Designing a minibinder against flagellar FliJ

A phenylalanine lies amid a mostly helical site on the bacterial flagellar protein FliJ, with nonpolar and polar side chains around it. Facing it is a 70-residue minibinder. All structures and binding effects here are predicted by a model, and none is an experimental finding.

Target: MQQKVFTLERVLHFRRETEKLRKLDFVTAKQEYELAEDRLRREEEAMERLNLEFMTKQIEGISALELQLYSDFFQKKSQDILCQREEVTTLDQTMVEKQDDLIAAATDKKMMEELKKKKIKAHEKVVAEKEQGFLDEIALRTKGLE

Starting binder: SLTEEQKKEVKELIKELKILVKRAKKEGDKILYWRAQFNLTMAQGILNGNIESFYGQFKKAAKNLFKEAQ

Computed backbone of the complex, before any changes:
Amino acid sequence: MQQKVFTLERVLHFRRETEKLRKLDFVTAKQEYELAEDRLRREEEAMERLNLEFMTKQIEGISALELQLYSDFFQKKSQDILCQREEVTTLDQTMVEKQDDLIAAATDKKMMEELKKKKIKAHEKVVAEKEQGFLDEIALRTKGLE
Amino acid sequence: SLTEEQKKEVKELIKELKILVKRAKKEGDKILYWRAQFNLTMAQGILNGNIESFYGQFKKAAKNLFKEAQ
């Protein structure tokens, strides 16, 4: 009995450590996703400001040099936004995968905890039944001596 | 300065760009919207005489935009 409980406790310790590692993986992936999404949002806001600034400059009068600078910057920002969208999509998928891994590890741990609980209850019931049978036997022997 | 034929062409492209801006807004396509709006602003500046030297660059950019937008 003690050897089987000790072995179960080793497996449960491993499952708890595995769950902790999967949680760290998920938190890390979530932080990376959130940082990338924030960068994308800021770049998109910058693009909106660029368009508004360009419209204003066009009305007020713009030099050829200024126009070339706006055109170059617009092209750079557009490319950056496309790349950042792909990055956000990839990081979102990674985050979901780490969440699924965490759920699986948490489920495995819970199943082992329930198995341990059931084995302890089953052992306690066997011990209690043996004790009751012994007490019953003593009572019968006492009655027979009379 | 632009010829009358070039001015007509720019005016037609402005009409098409305005349609594309509205489409991009309705569909929520931010990149298409920003590209269409940037080209529309440039076309209006070319027609108003502010940046006529950019007519060639504008034509190339607009053709690529319409090709990619289908």
């Amino acid at each position: 009995m003690q050897q089987k409980v000790f072995t179960l406790e080793r497996v449960l310790h491993f499952r708890r450590e595995t769950e902790k590692l999967r949680k760290l993986d998920f938190v890390t992936a979530k932080q990376e996703y959130e940082l990338a999404e924030d960068r994308l949002r800021r770049e998109e806001e910058a693009m909106e400001r660029l368009n508004l600034e360009f419209m204003t400059k066009q009305i007020e009068g713009i030099s050829a040099l200024e126009l070339q600078l706006y055109s170059d910057f617009f092209q750079k920002k557009s490319q950056d936004i496309l790349c950042q969208r792909e990055e956000v999509t990839t990081l979102d998928q990674t985050m979901v995968e780490k969440q699924d891994d965490l759920i699986a590890a948490a489920t495995d741990k819970k199943m082992m905890e329930e198995l341990k609980k059931k084995k302890i209850k089953a052992h306690e019931k066997v011990v209690a039944e043996k004790e009751q049978g012994f007490l019953d036997e003593i009572a019968l022997r006492t009655k027979g001596l009379e | 300065s632009l010829t009358e034929e070039q001015k007509k062409e720019v005016k037609e492209l402005i009409k098409e760009l305005k349609i594309l801006v509205k489409r991009a807004k309705k569909e929520g396509d931010k990149i298409l919207y920003w590209r269409a709006q940037f080209n529309l602003t440039m076309a209006q500046g070319i027609l108003n005489g502010n940046i006529e030297s950019f007519y060639g660059q504008f034509k190339k950019a607009a053709k690529n935009l319409f090709k990619e937008a289908q």

Every change is made in the binder. Each candidate is built from the reference, the best design so far, and compared with it.

Problem: Binder I19 has no steady target contact, while binder F54 rests against target A64 and L67. What do I19→K and F54→A do?

Solution: The pair is predicted to be helpful and becomes the reference. K19 makes no steady contact, and A54 only grazes target L67. However, binder M42 gains target F54, and binder N50 adds hydrogen bonds to target Q58 and I62. Removing the ring may let the loop settle, though neither change is tested alone.

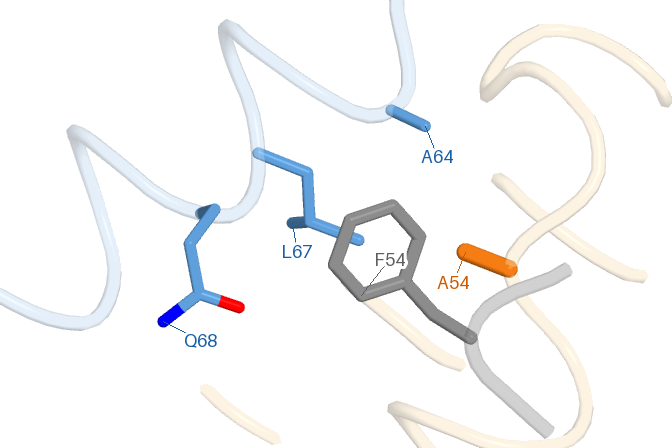
F54→A near target A64, L67 and Q68, with the old side chain gray, the new one orange and target residues blue. Only one of the repeated predictions is pictured each time, with dashes for its possible hydrogen bonds; the text follows the consensus of the predictions, so the two can differ.

Problem: Binder T41, on the second helix, sits against target F54 and M55. How does T41→K fare?

Solution: It is predicted to destabilize the complex severely. K41 keeps both contacts and adds a backbone hydrogen bond with target Q58, but binder N50 loses its recently gained bonds and binder M42 leaves target L67. A long, charged side chain probably fits this nonpolar patch poorly.

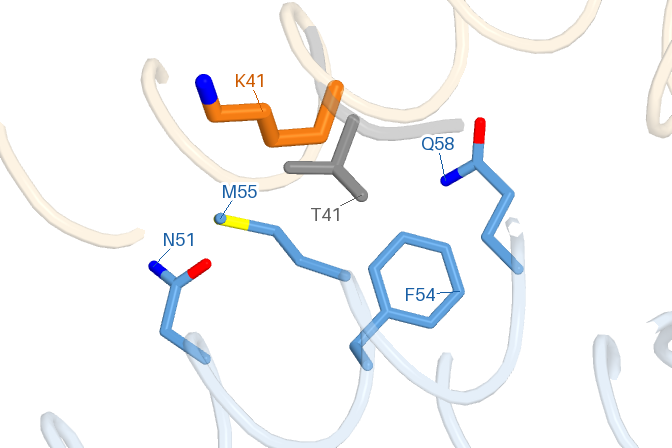
T41→K beside target N51, F54, M55 and Q58.

Problem: Binder I51 reaches from the loop to target Q58 and L67. What follows from I51→F?

Solution: The candidate comes out behind in the prediction. The ring adds target F54 and I62 to those contacts, while binder M42 loses target F54 and binder N50 loses a bond to target Q58. The extra bulk may displace its neighbours.

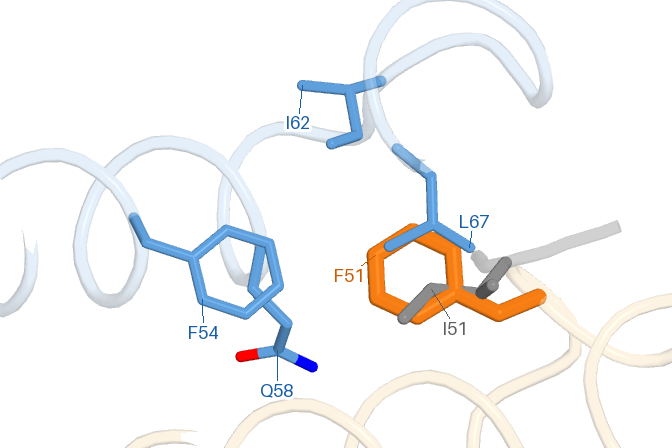
I51→F near target F54, Q58, I62 and L67, with the old binder laid onto the new pose.

Problem: Binder G45 just brushes target Q58. What is the effect of G45→V?

Solution: The predicted effect is negative. Valine meets target Q58, I62 and L67, but binder N50 loses bonds to target Q58 and I62, and binder I51 leaves target Q58. Glycine probably leaves room that the loop needs.

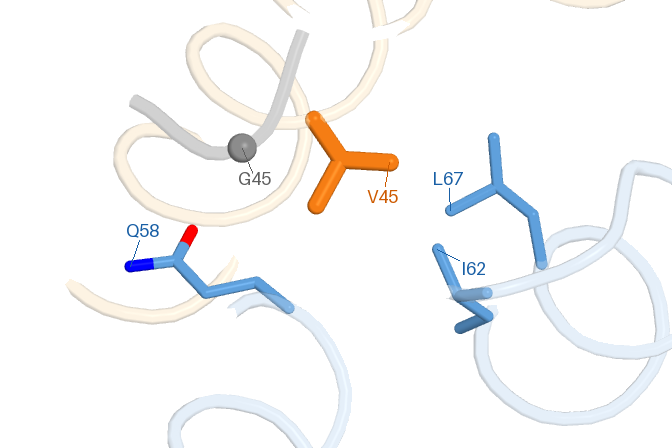
G45→V among target Q58, I62 and L67.

Problem: Binder I31 lies against target I81, L82 and R85. Binder Q57 touches target L67 and hydrogen-bonds to target Q68. What about I31→E with Q57→R?

Solution: This pair underperforms in silico. R57 keeps the old contacts, whereas E31 touches only target S78, and binder W34 loses target F74, I81 and its bond to E48. A charge facing nonpolar residues is the likelier cause, but the changes are not separated.

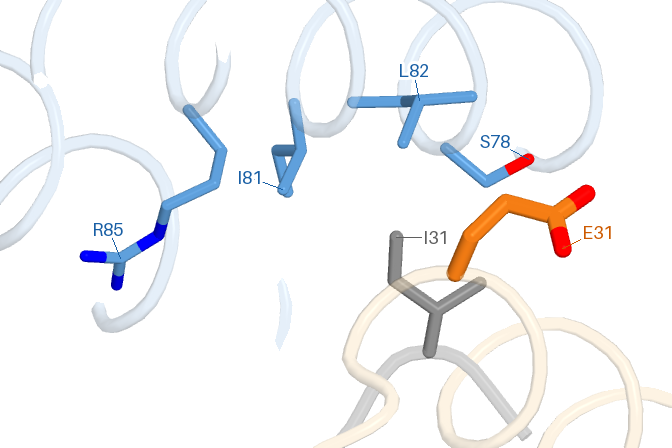
I31→E near target S78, I81, L82 and R85.

Problem: Binder K30 forms a salt bridge with target E44, and binder R35 skims target F74 and S78. How do K30→N and R35→Y compare?

Solution: Together they are predicted to be harmful. Y35 settles against target F74 and S78, but the short, neutral N30 hardly reaches target E44. The lost charge pair may outweigh the new packing.

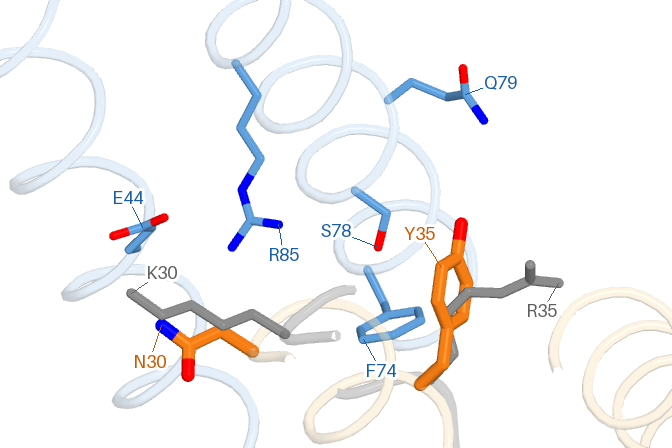
R35→Y and K30→N with target E44, F74, S78 and R85.

Problem: Binder I31 still faces target I81, L82 and R85. What does I31→M do?

Solution: It outperforms the reference in silico and replaces it. M31 keeps target I81 and L82 and trades R85 for S78. Hydrogen bonds appear between binder W34 and target N51 and between binder Q57 and target S71, though binder N50 loses one to target Q58. Flexible, nonpolar methionine may help the helix seat itself.

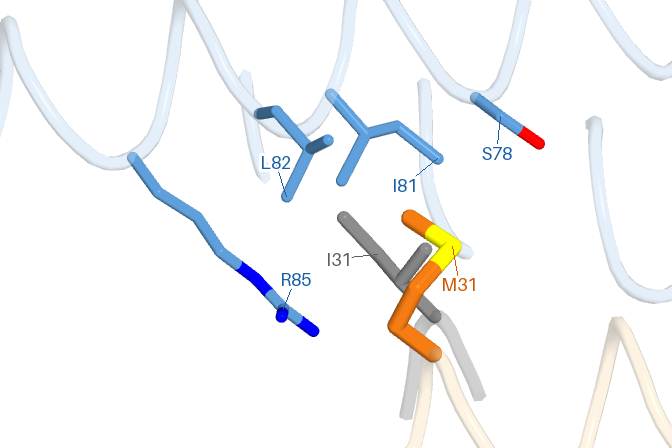
I31→M against target S78, I81, L82 and R85.

Problem: Binder K30 pairs with target E44, while binder Y33 and Q44 lightly touch target E48 and Q58, respectively. What comes of K30→E, Y33→W and Q44→R?

Solution: The candidate falls far behind in the prediction, and the model cannot place it reliably. Repulsion between E30 and target E44 is plausible, but there are no dependable contacts to confirm it.

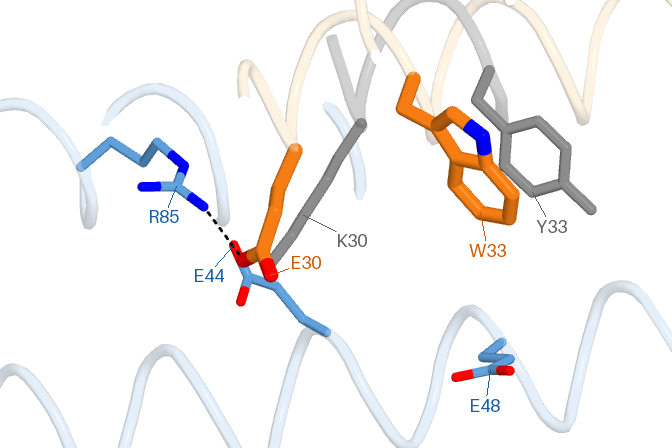
K30→E and Y33→W near target E44, E48 and R85.

Problem: Binder M31 covers target S78, I81 and L82, binder R35 meets target F74, and binder M42 touches target F54 and L67. What happens with M31→D, R35→F and M42→V?

Solution: The predicted effect is strongly negative, and the binding position is uncertain. Aspartate probably suits the nonpolar patch badly, although any of the three could contribute.

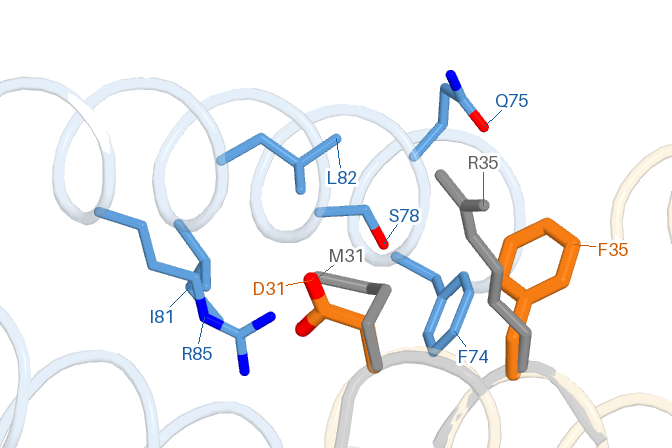
M31→D and R35→F near target F74, S78, I81 and L82, with the variant laid onto the earlier design's pose.

Problem: Binder M42 leans on target F54 and L67. How does M42→I fare alone?

Solution: It is predicted to be harmless but brings no gain, so the reference stays. I42 keeps both contacts, while binder Q57 loses its bond to target S71. Isoleucine apparently supplies comparable nonpolar surface.

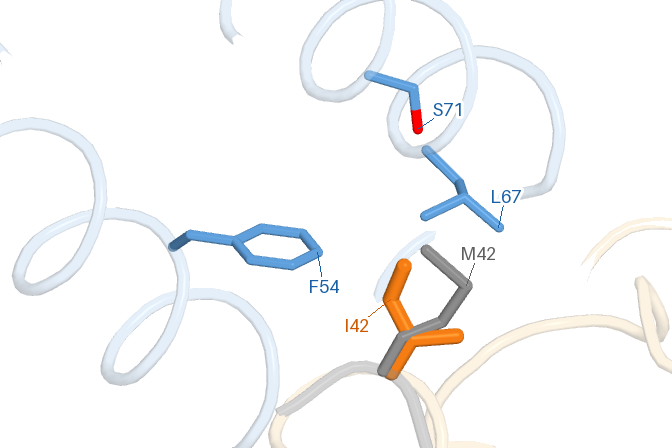
M42→I beside target F54, L67 and S71.

Problem: Binder R35 touches target F74, and binder F38 nestles among target F54, Y70, S71 and F74. Binder E52 meets target S63 and bonds backbone to backbone with target I62. What do R35→I, F38→L and E52→F do?

Solution: They are predicted to be very harmful, and no trustworthy arrangement emerges. Leucine may underfill the aromatic cluster, but its share of the loss is unknown.

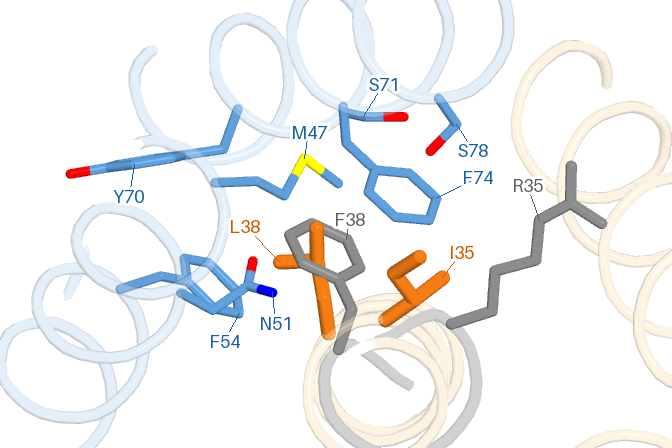
F38→L and R35→I near target F54, Y70, S71 and F74.

Problem: Binder R35 and F38 have those same contacts, and binder I51 lies on target Q58, I62 and L67. What about R35→M, F38→L and I51→S?

Solution: This candidate underperforms badly in silico, again without a reliable placement. Shrinking both 38 and 51 plausibly removes too much nonpolar packing.

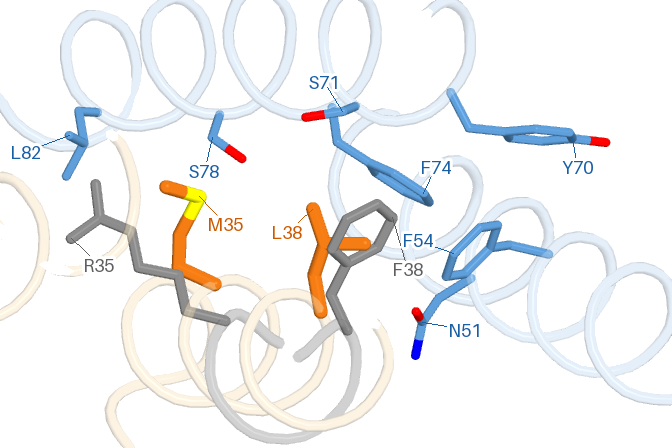
F38→L and R35→M near target F54, Y70, S71 and F74.

Problem: Binder M31 rests on target S78, I81 and L82, and binder R35 on target F74. Binder N50 hydrogen-bonds to the backbones of target Q58 and I62. What follows from M31→Q, R35→E and N50→Y?

Solution: The trio is predicted to destabilize the complex greatly. Q31 bonds to target S78 and R85 but leaves I81, E35 still touches target F74, and Y50 lies on target Q58 without either old bond. The new polar contacts may not repay the lost packing and loop bonds.

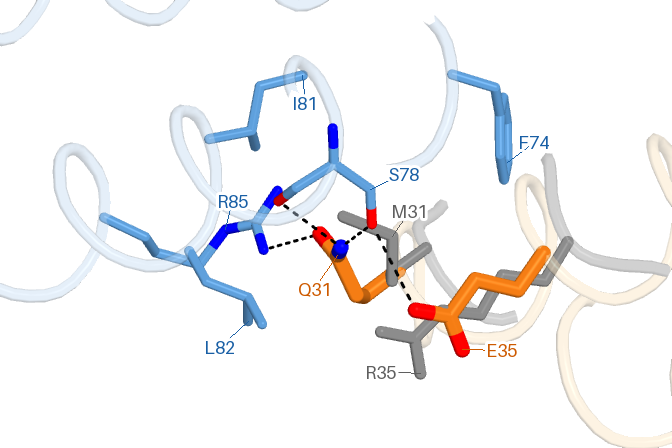
M31→Q and R35→E with target F74, S78, I81, L82 and R85.

Problem: Binder Y33 grazes target E48, binder Q37 lies on target M55, and binder F38 meets target F54, Y70, S71 and F74. How do Y33→R, Q37→E and F38→L fare?

Solution: They come out far behind in the prediction. R33 forms a salt bridge with target E48, and E37 trades target M55 for a bond to N51. L38 loses target Y70 and S71. Every candidate with L38 does poorly, which suggests the ring matters, though that change never comes alone.

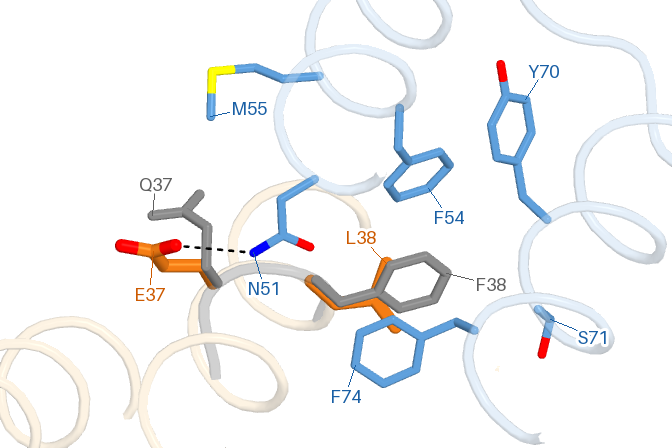
F38→L and Q37→E among target N51, F54, M55, Y70, S71 and F74.

Problem: Binder M31 contacts target S78, I81 and L82, binder N39 has no steady partner, and binder M42 touches target F54 and L67. What do M31→I, N39→A and M42→L do?

Solution: The prediction puts this candidate far behind. I31 swaps target S78 for R85, A39 has no steady partner either, and L42 keeps both contacts. Binder E52 loses target I62 and S63, and binder Q57 its bond to target S71. The contacts at the changed positions do not explain so large a drop.

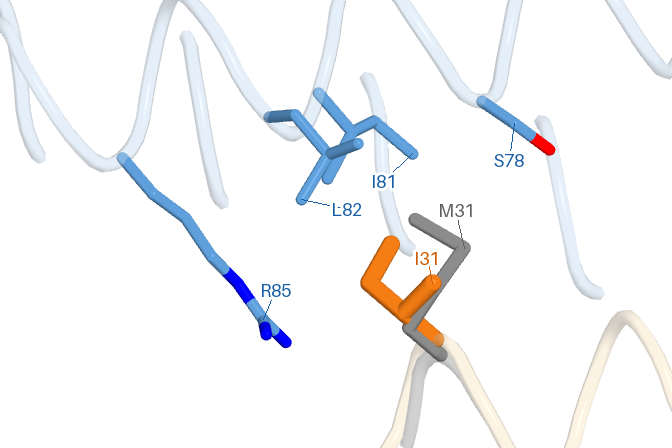
M31→I near target S78, I81, L82 and R85.

Problem: Binder M31 sits on target S78, I81 and L82, and binder Y33 scarcely reaches target E48. What comes of M31→I with Y33→K?

Solution: The predicted effect is about neutral, and the reference stands. I31 again meets target I81, L82 and R85, while K33 forms a salt bridge with target E48. That bridge may offset giving up methionine.

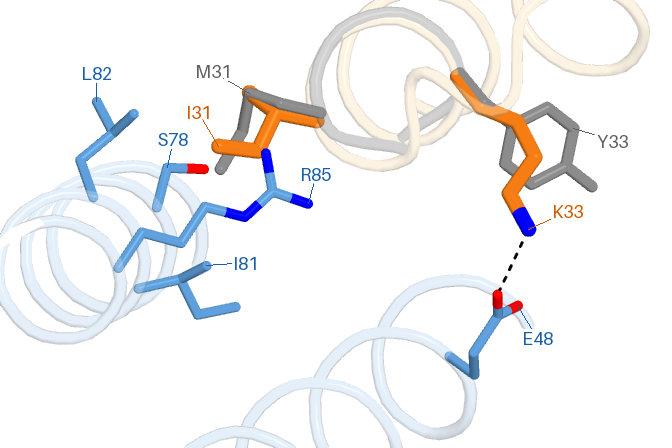
M31→I and Y33→K with target E48, S78, I81, L82 and R85.

Problem: Binder Q37 touches target M55, and binder N50 bonds to the backbones of target Q58 and I62. What about Q37→M with N50→K?

Solution: The pair comes out roughly level in the prediction and is not kept. M37 only brushes target N51 and M55. K50 loses the bond to target Q58 but touches G61 and retains the backbone bond with I62, which may be enough to hold the loop.

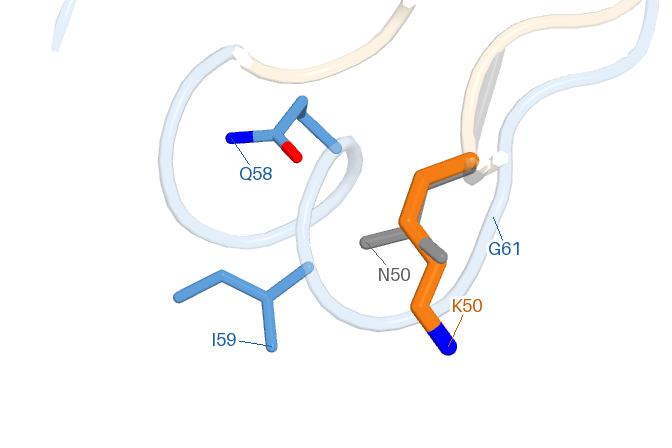
N50→K beside target Q58, I59 and G61.

Problem: Binder V21 has no steady target contact, binder Y33 grazes target E48, and binder R35 lies on target F74. How do V21→I, Y33→R and R35→K fare?

Solution: They are predicted to stabilize the complex, making this the reference. R33 forms a salt bridge with target E48, K35 keeps target F74, and I21 has no steady contact. Binder Q37 gains target N51, while binder M42 loses target F54. The bridge is a plausible contributor, but no change is isolated, and R33 also appears in a much poorer candidate alongside E37 and L38.

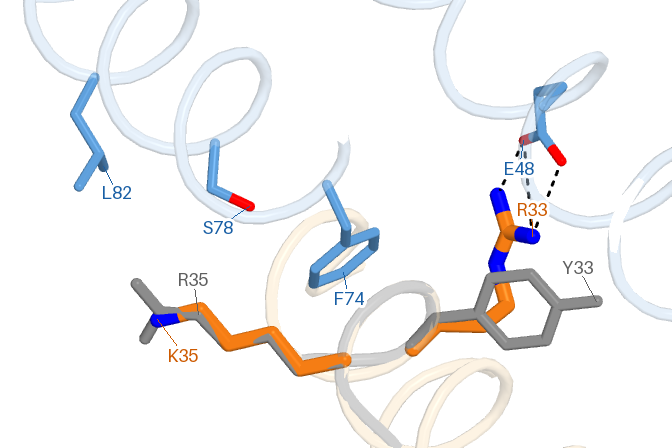
R35→K and Y33→R with target E48, F74, S78 and L82.

That design is the overall best, carrying I19→K, V21→I, I31→M, Y33→R, R35→K and F54→A. It comes out far ahead of the start in the prediction, and its interface is modelled with confidence.

Final binder: SLTEEQKKEVKELIKELKKLIKRAKKEGDKMLRWKAQFNLTMAQGILNGNIESAYGQFKKAAKNLFKEAQ

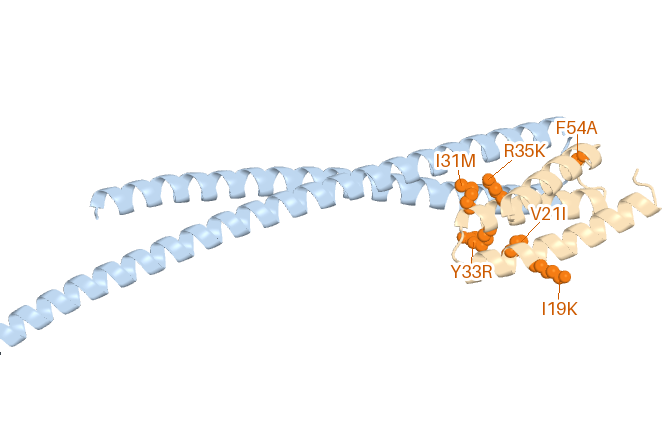
The whole final complex, with the target pale blue, the binder pale orange and side chains that differ from the start as orange spheres.

The predictions favor an aromatic core on the binder's second helix, with F38 among target F54, Y70, S71 and F74, and W34, never varied, spanning target E44, M47, E48, F74 and I81. They favor nonpolar methionine at binder 31 against target I81 and L82, and positive side chains at binder 30 and 33 opposite target E44 and E48. Lysine or arginine at binder 35 can lie along target F74.

Toward the loop, they favor modest size: threonine at binder 41, methionine or isoleucine at 42, glycine at 45 and isoleucine at 51, with backbone hydrogen bonds from 50 and 52 to target I62. They disfavor lysine at binder 41 and added bulk at 45 or 51, even when it adds contacts. On the weaker evidence of combined changes, also avoid leucine at binder 38, polar or acidic residues at 31, and losing the positive charge at 30.